Q: The target is a MaoC/PaaZ C-terminal domain-containing protein from Actinomycetes.

Target sequence: MTHGATGLGSYEAWAELQAGTVLPSVTLEVTEQTVILVPVSTWDLFPGHHSPAYARSQGQPDMYLNTIALQGFVDRAITDHLGPDAWVRRRKIAMVDSVYPGDEIRGTATILAVRRGGESVEVDATVEVSTDRGVAVRAESTTHRYRSQ

Starting antibody Fv, with heavy (HC) and light (LC) chains each numbered sequentially: VH: EVQLQESGPSLVKPSQTLSLTCSVTGDSVTRGAWSWIRKFPGNKLEYMGYIMTGGNTYYHPSLKSRISITRDTSKNQYYLQLNSVTTEDTATYYCARITRGYWGQGTSVTVSS VL: DIVLTQSPATLSVTPGDSVSLSCRASQSISDHVHWYQQKSHESPRLLIKYATELASGIPSRFSGSGSGTDFTLSINSVETEDFGMYFCQQRYKLPTTFGGGTKLEIK

The predicted pose of the binder on its target:
Amino acid sequence: MTHGATGLGSYEAWAELQAGTVLPSVTLEVTEQTVILVPVSTWDLFPGHHSPAYARSQGQPDMYLNTIALQGFVDRAITDHLGPDAWVRRRKIAMVDSVYPGDEIRGTATILAVRRGGESVEVDATVEVSTDRGVAVRAESTTHRYRSQ
Amino acid sequence: EVQLQESGPSLVKPSQTLSLTCSVTGDSVTRGAWSWIRKFPGNKLEYMGYIMTGGNTYYHPSLKSRISITRDTSKNQYYLQLNSVTTEDTATYYCARITRGYWGQGTSVTVSS
Amino acid sequence: DIVLTQSPATLSVTPGDSVSLSCRASQSISDHVHWYQQKSHESPRLLIKYATELASGIPSRFSGSGSGTDFTLSINSVETEDFGMYFCQQRYKLPTTFGGGTKLEIK
């Protein structure tokens, strides 16, 4: 099995994962548009995600990414490498710092445990999301995948 | 695509204020963190601080009492001000967008009576 | 502050040699080490980010490894343009800090 340019992983590659393995990172350039579009699309109308003036009145230097966008990015750090058949069963996320327009965020997953069933593999991982200021998000996830062939 | 260029005096007398300008093209100083770093004689690099989104700043604790980093968004510039300089502040000063790998050329500043 | 200790301070080699430069952190910094090259009269050039990720436009003869406290920059078959200073940097915890550097020079 080969991994193509699509970033999709095979079941066999996933089954070979070991605790301590670090998956290749994923990155995202965060723009003002990035910050605004997710909360608008998901009915998160909290002004801290779309009004710089409001965010500043609350002690933030600018508007910032909402939790839903960061959760999606955390999931990408796993699913970009483990393929579209990977299913995130559980996610626990801790917000350490905010993410603002102009940041580049980097998500890196480290495998904690692999549990192999007859036709499935379940993987526990930590995910770390970083900006140029350090860690912004720490997460734990549990992801499940069935053999598709 | 992004260019940074430092400008300012090459010689400053002890006890005076060192003022440097970083001119930025190809990106906006209003987004992300924009840093000042200096390199001492002997090749030691010291991170001085940044200004970021919304004007918020971070300063290295050893410099906090005498450093100021500001910006002018209409000129797309940011500035270093270092008060009460001594000969120990003699260094090459860089402005940088560190995580993107963008650095200015550096400007050599000598503090001497 | 997190101290980064680079060794050796100077490394004298002949073009074609393969070399490894060490950076040790005073506490665990995960993979948050970045490597820079600085030649005489030039600004620092980013080579490796996050311990192992090759920066855009950097030749594949450069590679990085390590995590936690011990990190290595490797140059496979040194070329004449590679001579200069090499610095490691951590951005795990503020203040951001740099190593003292390794000078790579021609033998």

A: All structures and outcomes here are a structural model's predictions, plausible but untested by experiment.

Q: What does HC G54A do in the first round?

A: Predicted binding is stronger, and this becomes the parent for the next change. In CDR-H2, glycine's backbone hydrogen bond to target Pro61 gives way to alanine packing against target Asp62. LC Arg91 gains a salt bridge to target Asp132 and LC Leu94 meets target Arg133, while some HC contacts disappear, so the benefit may reflect a wider resettling.

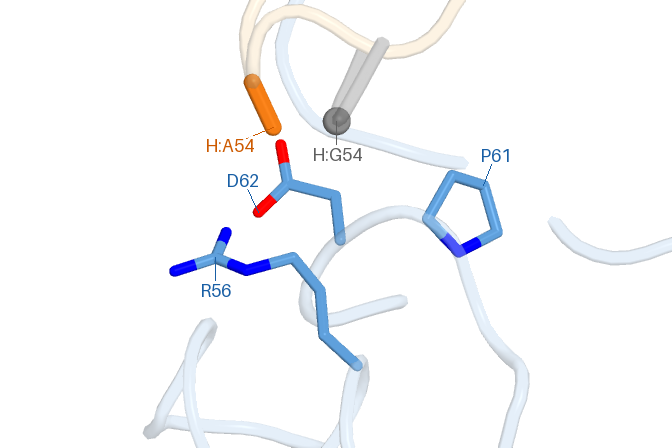
HC G54A, with the old side chain in gray, the new in orange, and target Arg56, Pro61 and Asp62 in blue. Throughout, dashed lines are the polar contacts of just the one model drawn; the description keeps to bonds found in a majority of the models.

Q: What about HC A33N, in CDR-H1?

A: Predicted affinity rises sharply, and the change is kept. Alanine has no steady contact, whereas asparagine grazes target Gly102, Asp103, Asp132 and Arg133. HC Met52 and Thr53 gain packing, and LC His32 gains a hydrogen bond to target Ser130. An amide plausibly suits this polar patch, though such light contacts do not fully explain so large a gain.

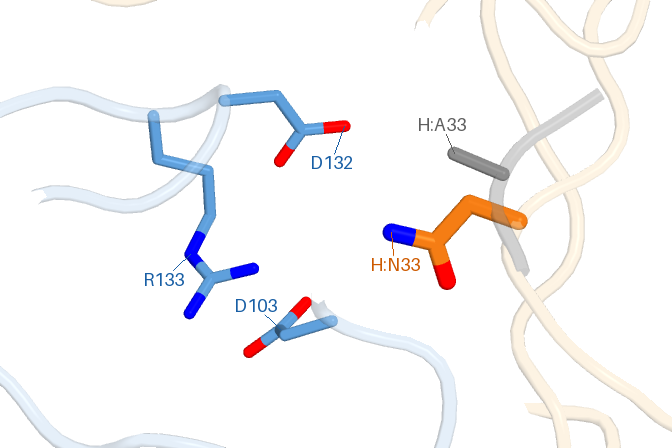
HC A33N beside target Asp103, Asp132 and Arg133.

Q: How does LC Y50S fare?

A: It is computed to be unfavorable, so the parent stays. This CDR-L2 tyrosine rests against target Arg106. Serine still touches that arginine and adds a hydrogen bond to it, but LC His32 loses its bond to target Ser130. A broad aromatic face may support arginine better than a small hydroxyl group does.

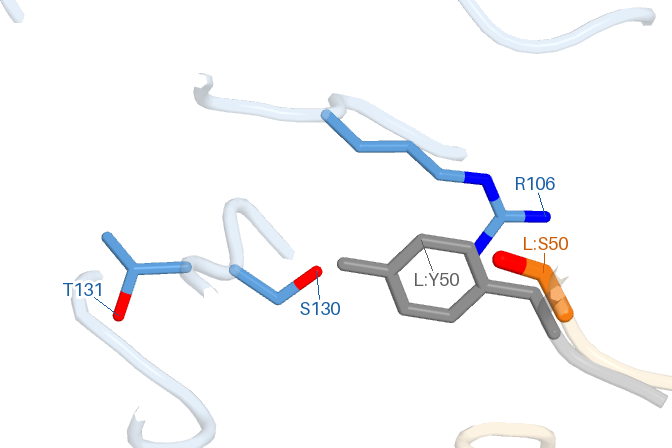
LC Y50S with target Arg106, Ser130 and Thr131.

Q: And LC Y50D at the same position?

A: Predicted binding is far weaker, and tyrosine stays. Aspartate could in principle pair with target Arg106, but the model cannot place this variant reliably. Losing the ring and adding negative charge alongside LC Asp31 and Glu53, which already engage that arginine, are possible causes.

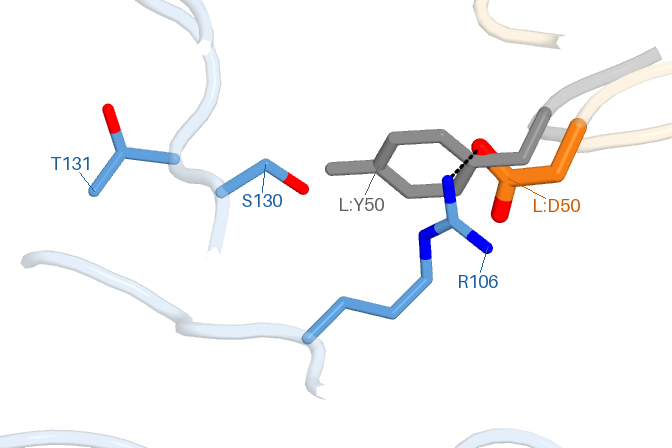
LC Y50D with target Arg106, Ser130 and Thr131.

Q: What happens with HC N33G?

A: The calculation disfavors it, so asparagine remains. Glycine only brushes target Gly102. HC Met52 shifts from target Pro61 and Tyr100 to Gly102, and HC Thr99 leaves target Asp132. Since alanine also does worse here, asparagine's longer, polar side chain may help seat the neighboring loops.

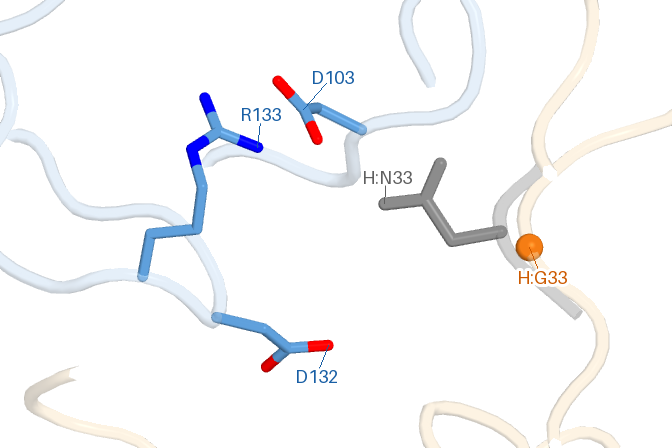
HC N33G near target Asp103, Asp132 and Arg133.

Q: The next round combines HC A54P, HC N56P and LC Y92A. What comes of it?

A: The combination is predicted to be very harmful and is dropped. In the parent, HC Ala54 and Asn56 lie against target Asp62 and Pro61 respectively, while LC Tyr92 in CDR-L3 skims target Arg133, Gly134, Val135 and Arg138. No dependable arrangement emerges for the variant. Two prolines could distort CDR-H2 by restricting its backbone, but no single change can be blamed.

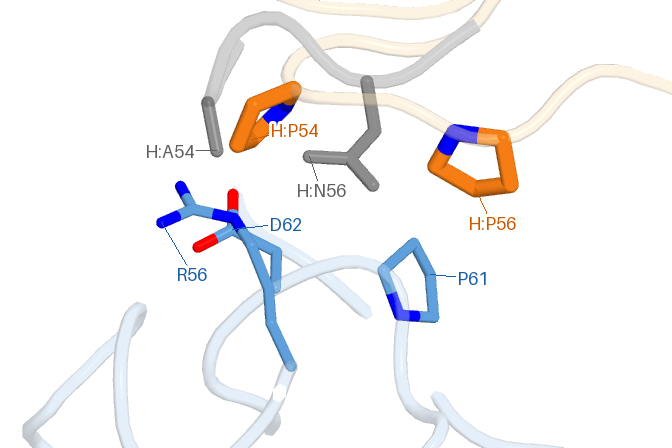
HC A54P and N56P with target Arg56, Pro61 and Asp62.

Q: What about HC Y50D, LC Y50H and LC R91H together?

A: Predicted affinity falls steeply, leaving the parent in place. There, HC Tyr50 in CDR-H2 just reaches target Arg133, and LC Tyr50 lies against target Arg106. LC Arg91 in CDR-L3 packs against target Asp132 and shares a backbone hydrogen bond with target Gly134. The variant's placement is uncertain, so lost aromatic surface and positive charge are only candidate explanations.

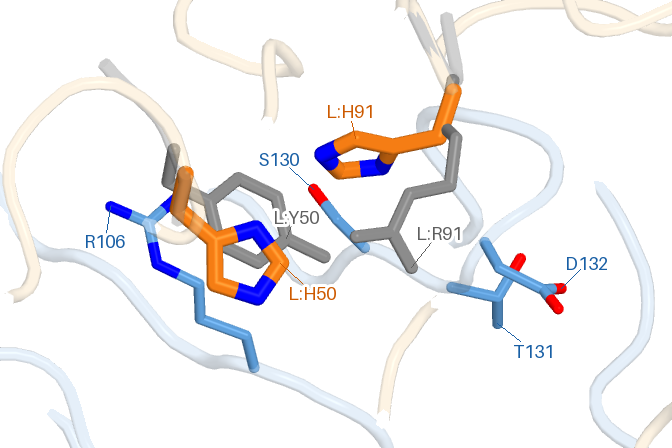
LC Y50H and R91H, laid onto the parent's pose, with target Arg106, Ser130, Thr131 and Asp132.

Q: How does LC D31E, in CDR-L1, compare?

A: Predicted binding is weaker, so aspartate is retained. Glutamate keeps the salt bridge to target Arg106, packs against it and adds a hydrogen bond to target Ser25. Despite further gains elsewhere, hydrogen bonds from LC His32 to target Glu128 and from HC Thr53 to target Pro101 vanish. The extra methylene may nudge the interface out of register.

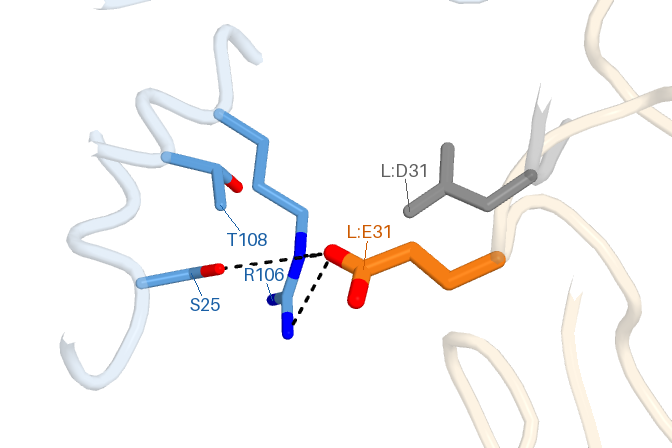
LC D31E beside target Ser25, Arg106 and Thr108.

Q: And HC N33H with HC R100N and LC R91L?

A: This set is strongly disfavored by the calculation and is not kept. It replaces the lightly contacting HC Asn33, the CDR-H3 arginine that pairs with target Glu29, and the LC arginine against target Asp132. The modelled complex is too uncertain to show new contacts. Removing two positive charges facing acidic residues may matter, but the three effects cannot be separated.

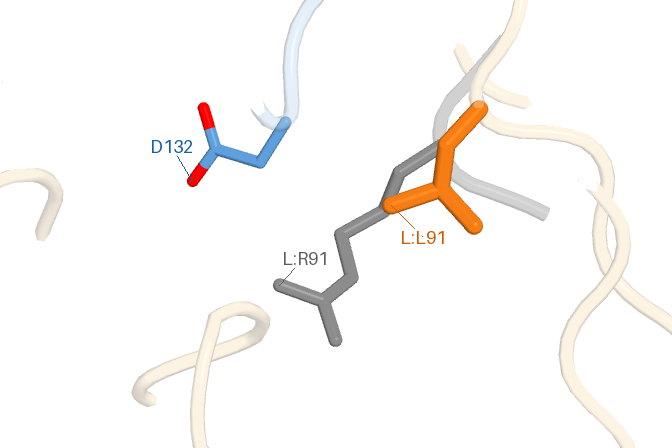
LC R91L with target Asp132.

Q: What does HC N56S do?

A: It is predicted to be helpful and joins the parent. Serine preserves asparagine's packing against target Pro61 and adds a hydrogen bond to that residue's backbone. Other contacts are unchanged, which suggests that the short side chain puts its hydroxyl at a suitable distance from the proline's carbonyl.

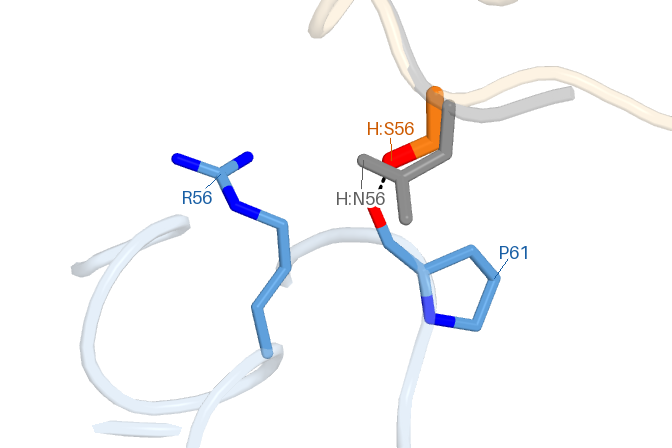
HC N56S near target Arg56 and Pro61.

Q: What is the result of LC H32G?

A: Predicted affinity falls, and histidine stays. This CDR-L1 residue hydrogen-bonds to target Glu128 and Ser130 and rests on target Gly134, whereas glycine makes no lasting contact. LC Glu53 also loses its bond to target Ser25. New contacts elsewhere apparently cannot replace a ring that offers both packing and hydrogen bonding.

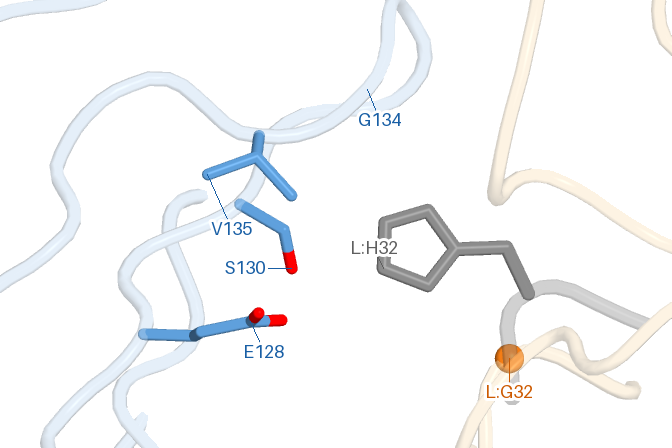
LC H32G with target Glu128, Ser130, Gly134 and Val135.

Q: What follows from HC M52T, LC E53N and LC Y92D in one round?

A: Predicted binding is much weaker, and none of them is kept. In the parent, HC Met52 lies against target Pro61 and Tyr100, LC Glu53 bonds to target Ser25 and pairs with target Arg106, and LC Tyr92 skims the patch around target Gly134. The model finds no reliable placement for the variant. Lost hydrophobic reach or a lost salt bridge could be responsible, but the changes are not tried separately.

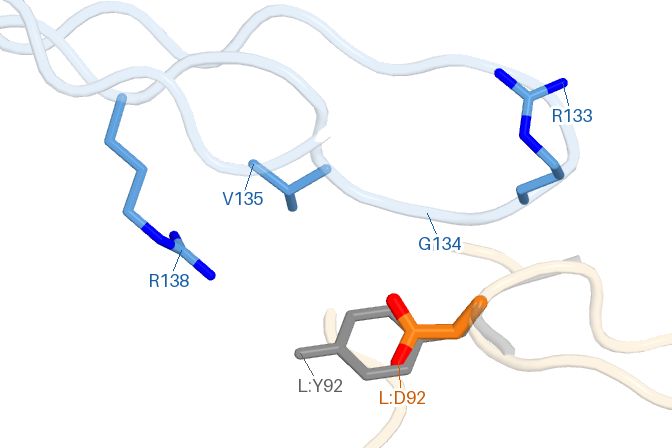
LC Y92D, laid onto the parent's pose, with target Arg133, Gly134, Val135 and Arg138.

Q: How about LC R91E alone?

A: It is computed to be highly unfavorable and is discarded. Glutamate retains the packing against target Asp132 and the backbone bond to target Gly134, but brings a negative charge close to that aspartate. Repulsion is the likely cause. The links from HC Arg97 to target Glu29, LC His32 to target Ser130 and LC Glu53 to target Ser25 are also lost.

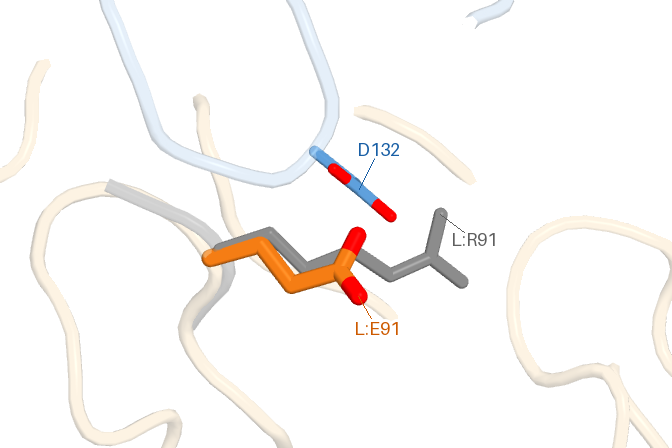
LC R91E beside target Asp132.

Q: And HC T53A, HC A54G and HC R100N together?

A: The calculation favors this combination, and all three are kept. HC Ala53 only grazes target Pro101 and Gly102, giving up threonine's packing against target Glu32 and Pro101 and its bond to the Pro101 backbone. The restored HC Gly54 trades contact with target Asp62 for a backbone hydrogen bond to target Arg56. HC Asn100 brushes target Glu104 and loses arginine's salt bridge to target Glu29, which now pairs with HC Arg31 instead of HC Arg97 and Arg100. HC Thr99 gains packing against target Glu104 and a hydrogen bond to target Asp132. The smaller side chains may let the HC loops settle differently, though no one change can take the credit.

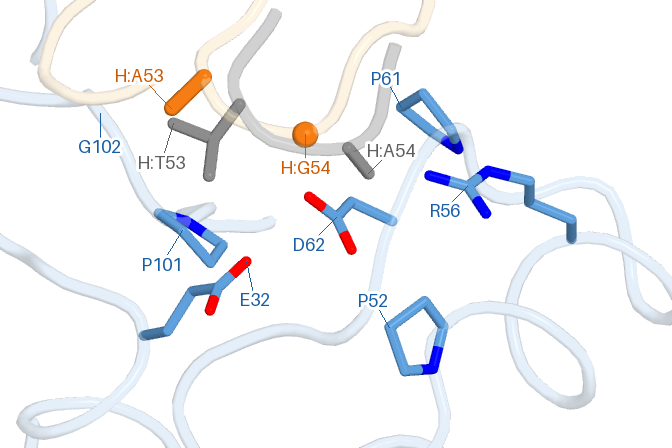
HC T53A and A54G with target Glu32, Arg56, Pro61, Asp62, Pro101 and Gly102.

Q: Which design is best overall?

A: That last one, whose predicted binding is far stronger than the start's and whose interface is modelled with confidence. It carries HC A33N, T53A, N56S and R100N, with HC position 54 back to glycine and the LC unchanged.

Final sequence: VH: EVQLQESGPSLVKPSQTLSLTCSVTGDSVTRGNWSWIRKFPGNKLEYMGYIMAGGSTYYHPSLKSRISITRDTSKNQYYLQLNSVTTEDTATYYCARITNGYWGQGTSVTVSS VL: DIVLTQSPATLSVTPGDSVSLSCRASQSISDHVHWYQQKSHESPRLLIKYATELASGIPSRFSGSGSGTDFTLSINSVETEDFGMYFCQQRYKLPTTFGGGTKLEIK

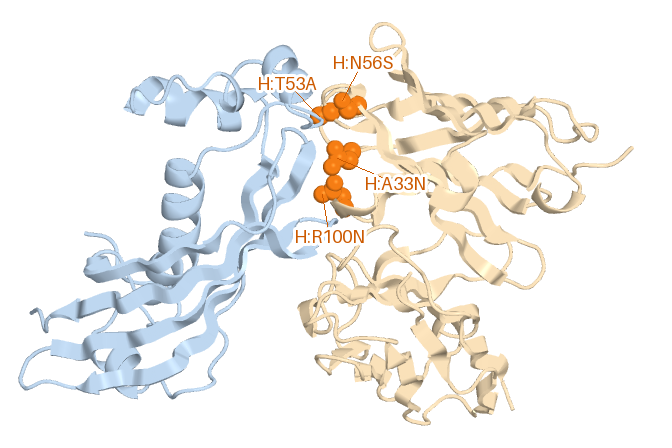
The final complex, with the target in pale blue, the binder in pale orange, and side chains that differ from the start as orange spheres.

Q: What does this target want from a binder?

A: On the HC, the predictions favor an amide at position 33, where asparagine ends up hydrogen-bonded to target Asp103, and a small hydroxyl at 56 for target Pro61 and Arg56. HC Met52 supplies hydrophobic packing against target Pro61 and Tyr100, and HC Arg31 a positive partner for target Glu29. HC Ala53, Gly54 and Asn100 are favored as a set.

On the LC, they favor the starting residues. Target Arg106 is held by a short acid at LC 31, a tyrosine ring at LC 50 and a glutamate at LC 53. LC His32 bonds to target Glu128 and Ser130, and LC Arg91 offers positive charge to target Asp132.

They disfavor acids at LC 50 or 91, serine at LC 50, a longer acid at LC 31, and glycine at HC 33 or LC 32. Prolines in CDR-H2 are also suspect, though they appear only in combination.